The target was aldoketomutase, with the sequence: MLQFLHTRIRVSDLERTIAFYEKLGFELTKRMISPQGNQLAYVGIPGSKHLLELCWSADYDVQVPEDLMHTAIGVDDIMAACADLEAQGIEIWPENWKSALPAVPEGKSKIAFVTDPDGYEVELIENH

The starting antibody Fv, numbered sequentially along each chain, was: VH: QITLKESGPTLVKPTQTLTLTCTVSGFSLRDANVHWIRQPPGKALEWLGVIEFNGKKVYNAAFMSRLTITKDNSKNQVVLTMNNMDPVDTATYYCARSPIRRRYFNYWGQGTLVTVSS VL: DIQMTQSPSSLSASVGDRVTITCKASQDIGLKVAWYQQKPGKAPKLLIYDTYLTFTGVPDRFSGSGYGTDFTFTISSLQPEDIATYFCQQLLSYPSTFGQGTKLEIK

Predicted starting complex, target first:
């Protein structure tokens, strides 16, 4: 039996990235130093087993190519989530989300994107 | 409430170096990209370059030999330096903001006209 | 570099008219086009991005369409305040490149 335990991403500032994911509702669960000397922090959503492993080292130049990857999280109320994130200074795509999201036809997913401090995108998808 | 404002000299002599400062408000320079774009009188916009949220710089190849863009995140300032100015460089110079991972310019400064003449 | 060829270069129309401006990209850019309005002596203002998405506060009469290399910007019912020059821009890659503009005048 297989389990999907974590995905590692390289980050330029460990504490700044932890703070970003905490605004999204993630919690820091663990810190460690890897055998190679990397500083690691694990963030996850309560009730979900899969973690983001945030990886930092002083000699690594973090350059995230456009459209390389993104993560997605489900939210129960995307309007409330976007409003809360925007109030915390996080920019939302689409720019007109306040009008665009309510206009999404029934049966279609409501989605938005935010961007983390290193340029990794996070998709917000309304649960249903 | 996001604003950008260009400041610097409006008249420059040929061969001199132009230095323009873009002062931003309502956002952090760590959370967006700032571009320099110019418009010669009656002509199309020309993109000069960008300094991205993470400090990466990309210059238009046509100008890169004489162009430098820097920023100071703590002062909310982005600085354009352009060497060896010529009368053909007479234009209105704009700084403009794009969101991280986007290339459209959602907010612009008012622009400053720089005249290059003897 | 990606060239954006905009047409027409100028256009004269009456209040209430439907106005259409086009841009052609020198290569396939998918949906990656934006449209700007620039009034004399002012900075450009973003109207449309990613072909059809509207920027905050942009009136409903402004819209965009297209895919690949051929893009259209439409004002459904021209208003007196819409007198301006309009530009397209490709969003796919650096260097950012712009159309030459369309000067819109009222008859």
């Amino acid at each position: 039996m297989l389990q999907f335990l974590h995905t590692r991403i390289r980050v330029s500032d460990l504490e700044r990235t932890i703070a970003f994911y905490e605004k999204l509702g993630f919690e820091l669960t663990k810190r460690m130093i890897s055998p190679q000397g990397n500083q690691l922090a694990y963030v996850g959503i309560p009730g979900s087993k899969h973690l983001l492993e945030l990886c930092w080292s002083a000699d690594y130049d973090v350059q995230v190519p456009e459209d390389l990857m993104h993560t997605a999280i489900g939210v129960d109320d995307i309007m409330a989530a976007c409003a809360d994130l925007e109030a915390q200074g996080i920019e939302i795509w689409p720019e007109n989300w306040k009008s665009a999201l309510p206009a999404v036809p029934e049966g279609k997913s409501k989605i938005a994107f935010v961007t983390d401090p290193d340029g990794y995108e996070v998709e917000l998808i309304e649960n249903h | 409430q996001i604003t950008l404002k260009e400041s610097g000299p409006t008249l420059v002599k040929p061969t001199q170096t132009l230095t323009l400062t873009c002062t931003v408000s309502g956002f952090s320079l760590r959370d967006a990209n700032v571009h320099w774009i110019r418009q010669p009188p009656g002509k199309a916009l020309e993109w000069l370059g960008v300094i991205e949220f993470n400090g990466k710089k990309v210059y238009n190849a046509a100008f890169m030999s004489r162009l430098t863009i820097t920023k100071d995140n703590s002062k909310n300032q982005v600085v354009l330096t352009m060497n060896n100015m010529d009368p053909v460089d007479t234009a209105t110079y704009y700084c403009a903001r794009s969101p991280i991972r986007r290339r459209y310019f959602n907010y612009w400064g008012q622009g400053t006209l720089v005249t290059v003449s003897s | 570099d990606i060239q954006m060829t905009q047409s027409p270069s100028s256009l004269s129309a009456s209040v209430g008219d439907r106005v259409t401006i086009t841009c052609k990209a020198s290569q396939d850019i998918g949906l990656k086009v934006a449209w700007y309005q620039q009034k004399p002596g002012k900075a450009p203002k973003l109207l449309i991005y990613d072909t059809y998405l509207t920027f905050t506060g942009v009136p409903d009469r402004f819209s965009g369409s297209g895919y690949g290399t051929d893009f259209t910007f439409t004002i459904s019912s021209l208003q007196p305040e819409d007198i301006a020059t309009y530009f397209c821009q490709q969003l796919l890659s650096y260097p950012s490149t712009f159309g030459q503009g369309t000067k819109l005048e009222i008859k």

All structures and binding outcomes described here were computed predictions, and none was measured experimentally.

The first mutant carried light T54->S/L92->K. Light T54 had only grazed target N96, and light L92 had no stable contact. The predicted interaction with the target benefited, and both substitutions were kept. Light S54 hydrogen-bonded to target N96 through its backbone, while light K92 made no lasting contact. The new bond may have helped, although the two substitutions were not separated.

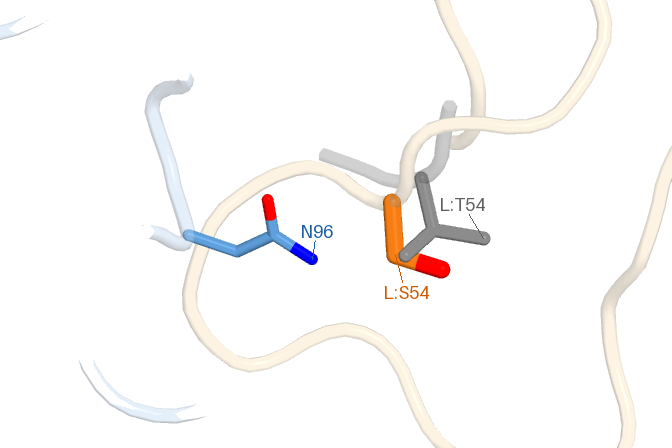
Light T54->S beside target N96, with the old side chain in gray, the new one in orange and the target in blue. The close-ups each come from a single predicted structure, whose polar contacts are dashed; the text counts only contacts that most of the models share.

Heavy R101->L was combined with light T56->S. Heavy R101, in CDR-H3, had hydrogen-bonded to the backbone of target V64 and G119 and rested against G119 and E121. Light T56 had bonded to the backbone of target E95. The pair was predicted to be strongly unfavorable to binding and was dropped. Heavy L101 touched only target E121, and light S56 merely brushed target E95 and N96. The lost backbone bonds probably outweighed new links from heavy Y104 to target W93 and from light K32 to target E66.

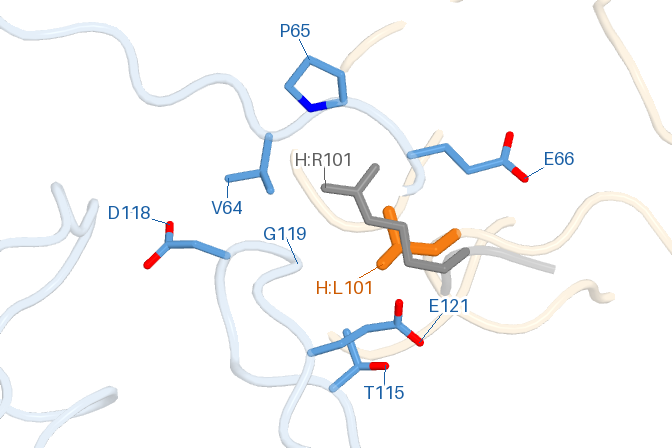
Heavy R101->L near target V64, G119 and E121.

Heavy R30->T/R101->A replaced the same arginine along with heavy R30, which had lain against target R16 and bonded to it through the backbone despite their like charges. In silico, affinity declined relative to the best design so far. Heavy T30 scarcely reached target R16, and heavy A101 touched only target E121, although light K32 gained a salt bridge to target E66. Any relief of charge repulsion apparently failed to repay the lost hydrogen bonds.

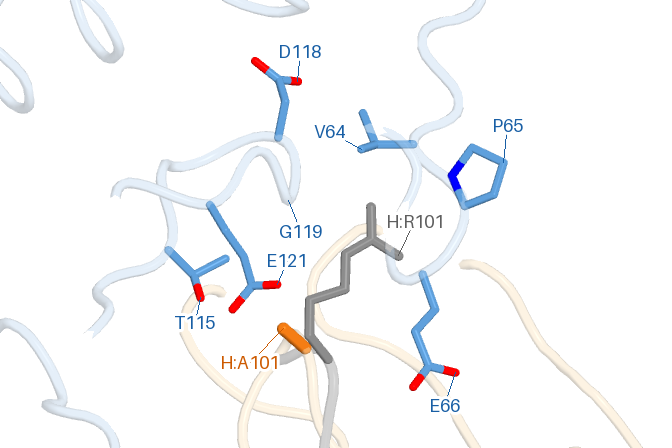
Heavy R101->A near target V64, G119 and E121.

Heavy A32->G with light K92->L changed two residues that had no persistent target contact. The modelled complex seemed more loosely bound, so neither was adopted. The new residues also made no steady contact, leaving the result unexplained by the interface.

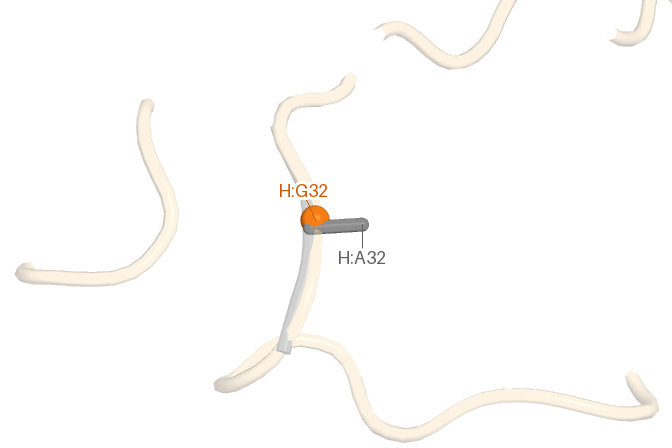
Heavy A32->G, with no target residue close enough to be drawn.

Heavy R102->N with light L53->K altered two residues that had rested on target W93. Heavy R102 had also formed a salt bridge with target E121. Introduced into the best design so far, the pair produced a large loss in predicted binding. No reliable pose emerged, so new contacts could not be assigned. Removing the salt bridge and placing a charge beside the tryptophan were both plausible causes.

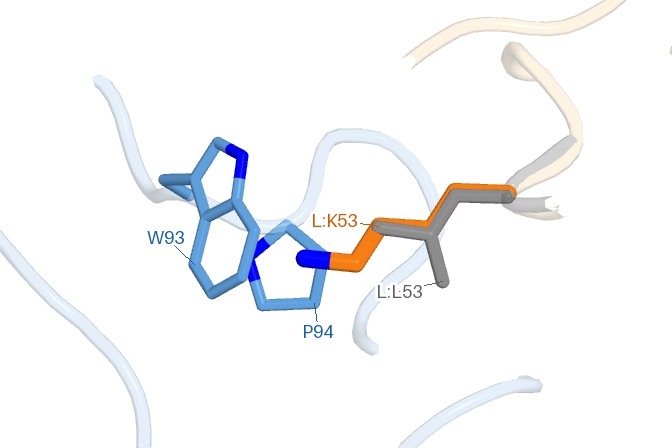
Light L53->K near target W93 and P94, superimposed on the earlier design's pose.

Heavy D31->I/Y104->F changed an aspartate that had paired with target R16 and a tyrosine that had both packed against and hydrogen-bonded to target E95. Computed affinity turned out far lower, and the antibody could not be placed with confidence. Neither new side chain could make its predecessor's polar bond, which may explain the loss.

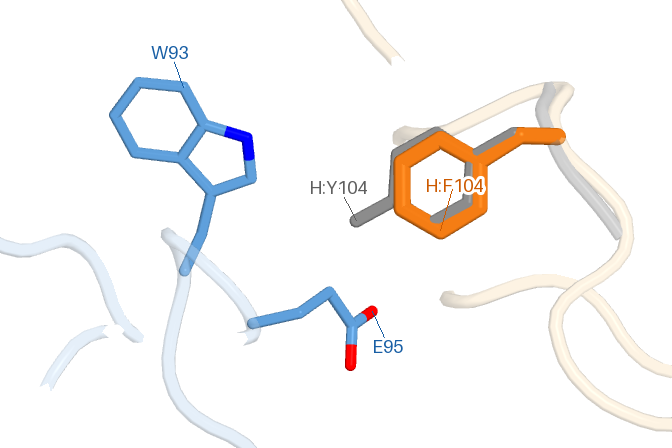
Heavy Y104->F near target W93 and E95, superimposed on the earlier design's pose.

Heavy N54->Y/R101->Y replaced an asparagine that had skimmed target Q63 and the arginine bonded to the backbone of target V64 and G119. The predicted interaction suffered badly, and the binding geometry was uncertain. A rigid ring at heavy 101 probably could not reproduce both backbone bonds, though heavy Y54 may have contributed.

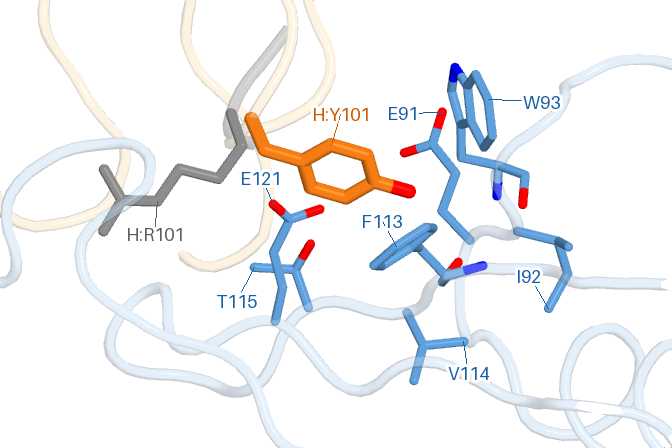
Heavy R101->Y superimposed on the earlier design's pose, with target residues including W93, T115 and E121.

Heavy Y104->N was paired with light S54->F. The tyrosine had leaned on and bonded to target E95, and the serine's backbone had bonded to target N96. In the model, the pair appeared unfavorable to binding and was not retained. Heavy N104 lost steady contact, light F54 only packed against target N96, and light T56 lost its bond to target E95. A weaker hold on this target loop was the likely reason.

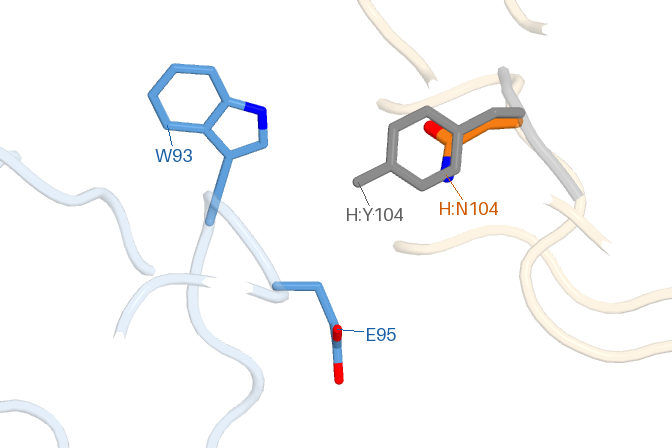
Heavy Y104->N near target W93 and E95.

Heavy R101->Q/R103->H replaced the arginine that had gripped the backbone of target V64 and G119, and another that had formed a salt bridge with target E66. In silico, affinity improved over the best design so far, and both substitutions were carried forward. Heavy Q101 preserved both backbone bonds, heavy H103 hydrogen-bonded to target E66, and light K32 gained a salt bridge to that glutamate. This suggested that heavy 101 needed a long hydrogen-bond donor more than a positive charge.

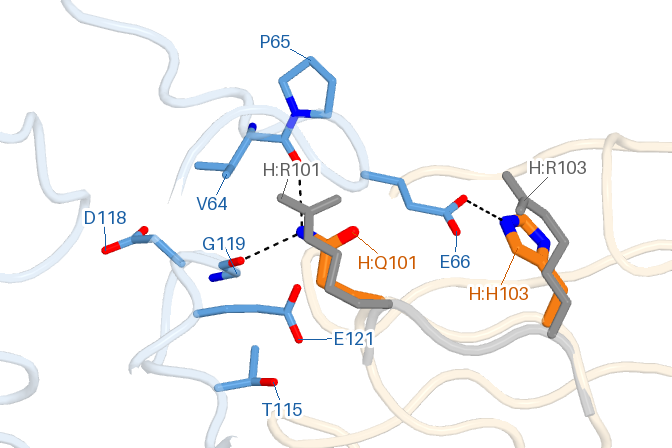
Heavy R101->Q/R103->H near target V64, E66, G119 and E121.

Heavy Q101->Y with light T56->R changed two partners of the target backbone, the glutamine at target V64 and G119 and the threonine at target E95. The modelled complex seemed more loosely bound, and the mutant was set aside. Light R56 kept the backbone bond and added a salt bridge to target E86. Heavy Y101 bonded only to target V64 and lay against P65, E66 and G119, while heavy H103 and light K32 lost their bonds to target E66. The ring may have crowded out those partners.

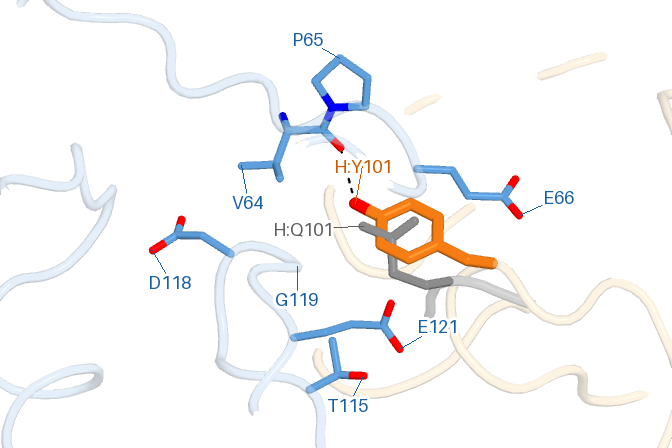
Heavy Q101->Y near target V64, P65, E66 and G119.

Heavy Q101->S was combined with light Y49->N/S54->T/T56->V. The glutamine had bonded to target V64 and G119. Light Y49, a framework residue, had covered target W93 and E95 and, like light T56, bonded to the E95 backbone, while light S54 had bonded to target N96. The set produced a loss in predicted binding and was discarded. Heavy S101 touched only target E121, light N49 hardly reached the target, and light V56 offered packing alone. Light T54 bonded twice to target N96 and heavy Y104 gained a bond to target W93, but heavy N106 lost one to target E91. Fewer bonds to the target backbone probably contributed to the decline.

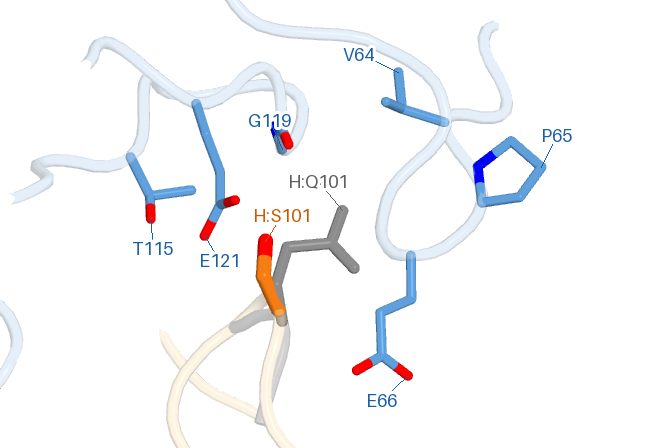
Heavy Q101->S near target V64, G119 and E121.

Light D50->N/S54->N replaced an aspartate at the fringe of target W93 and the serine whose backbone had bonded to target N96. Predicted affinity turned out much lower than that of the best design so far. Both contacts persisted, and heavy Y104 gained a hydrogen bond to target W93, so the contacts did not explain the drop.

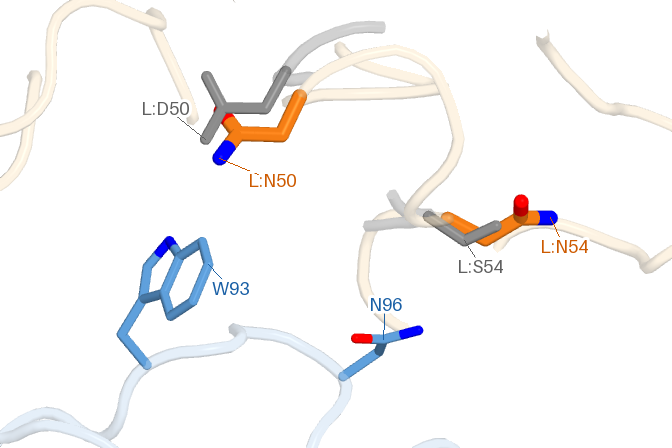
Light D50->N/S54->N near target W93 and N96.

Heavy R30->L/I100->L/Y104->F was joined with light F55->P. Heavy R30 had rested on target R16 and heavy I100 on target T115. Heavy Y104 and light F55 had both packed against target E95, with the tyrosine adding a hydrogen bond. The predicted interaction suffered severely, and no dependable pose was obtained. Losing a hydroxyl and an aromatic ring around target E95 was a plausible cause, but no single substitution could be blamed.

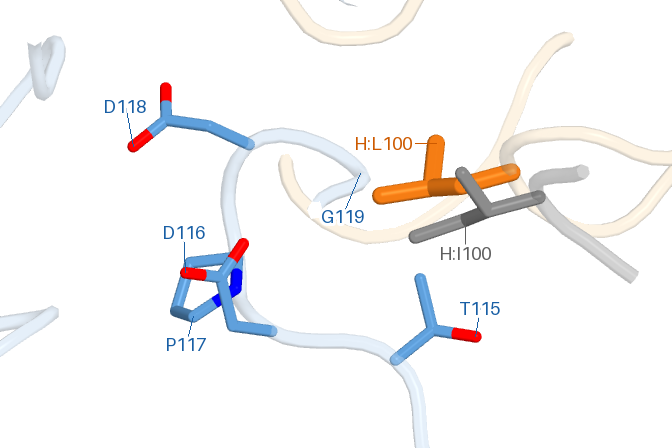
Heavy I100->L near target T115, D116, P117, D118 and G119.

Heavy P99->R/H103->R/F105->L was combined with light L53->F. Heavy P99 had touched target E91, heavy H103 had bonded to target E66, heavy F105 had no stable contact, and light L53 had rested on target W93. Placed in the best design so far, the set was predicted to favor binding and was kept. Heavy R99 bonded to the backbone of target E91 and I92, packed against E91 and W93, and formed a salt bridge with E95. Heavy R103 restored its salt bridge to target E66, light F53 lay on target W93, and heavy L105 made no steady contact. Heavy Y104 gained a bond to target W93, while heavy N106 lost its bond to target E91. Heavy R99 seemed well suited to this acidic loop, although its contribution was not isolated.

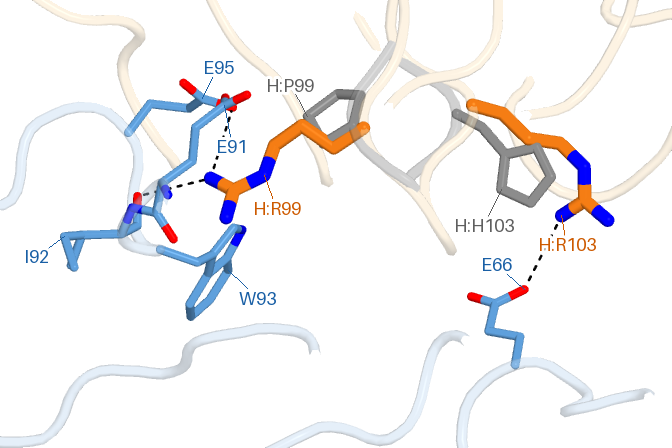
Heavy P99->R/H103->R near target E66, E91, I92, W93 and E95.

That mutant was the best overall, with a confidently modelled interface and far better predicted binding than the starting design. Its net substitutions were heavy P99->R/R101->Q/F105->L and light L53->F/T54->S/L92->K.

Its sequence was: VH: QITLKESGPTLVKPTQTLTLTCTVSGFSLRDANVHWIRQPPGKALEWLGVIEFNGKKVYNAAFMSRLTITKDNSKNQVVLTMNNMDPVDTATYYCARSRIQRRYLNYWGQGTLVTVSS VL: DIQMTQSPSSLSASVGDRVTITCKASQDIGLKVAWYQQKPGKAPKLLIYDTYFSFTGVPDRFSGSGYGTDFTFTISSLQPEDIATYFCQQLKSYPSTFGQGTKLEIK

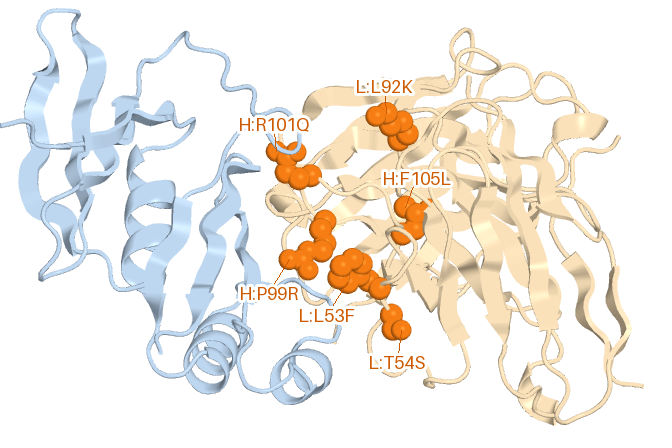
The whole final complex, with the target in pale blue, the antibody in pale orange and the side chains that differ from the start as orange spheres.

Overall, the predictions favored a CDR-H3 that met the target's glutamates with positive charge and its exposed backbone with hydrogen-bond donors. Heavy R97, R99, R102 and R103 paired with target E91, E95, E121 and E66, respectively, and light K32 also engaged E66. At heavy 101, the favored designs had glutamine or arginine, which reached both target V64 and G119. Around target W93 and E95 they had aromatic residues at heavy Y104 and light Y49, F53 and F55, supported by hydrogen bonds from heavy N106 and light T56. Heavy D31 countered target R16, while heavy I100 and F53 packed on target T115 and D118.

The predictions disfavored mutants with leucine, alanine, serine or tyrosine at heavy 101, those lacking the tyrosine at heavy 104, and those that removed the salt bridges of heavy D31 or R102. Light D50->N/S54->N was also disfavored, for no evident reason. Because every mutant combined substitutions, these preferences for individual positions remained inferences.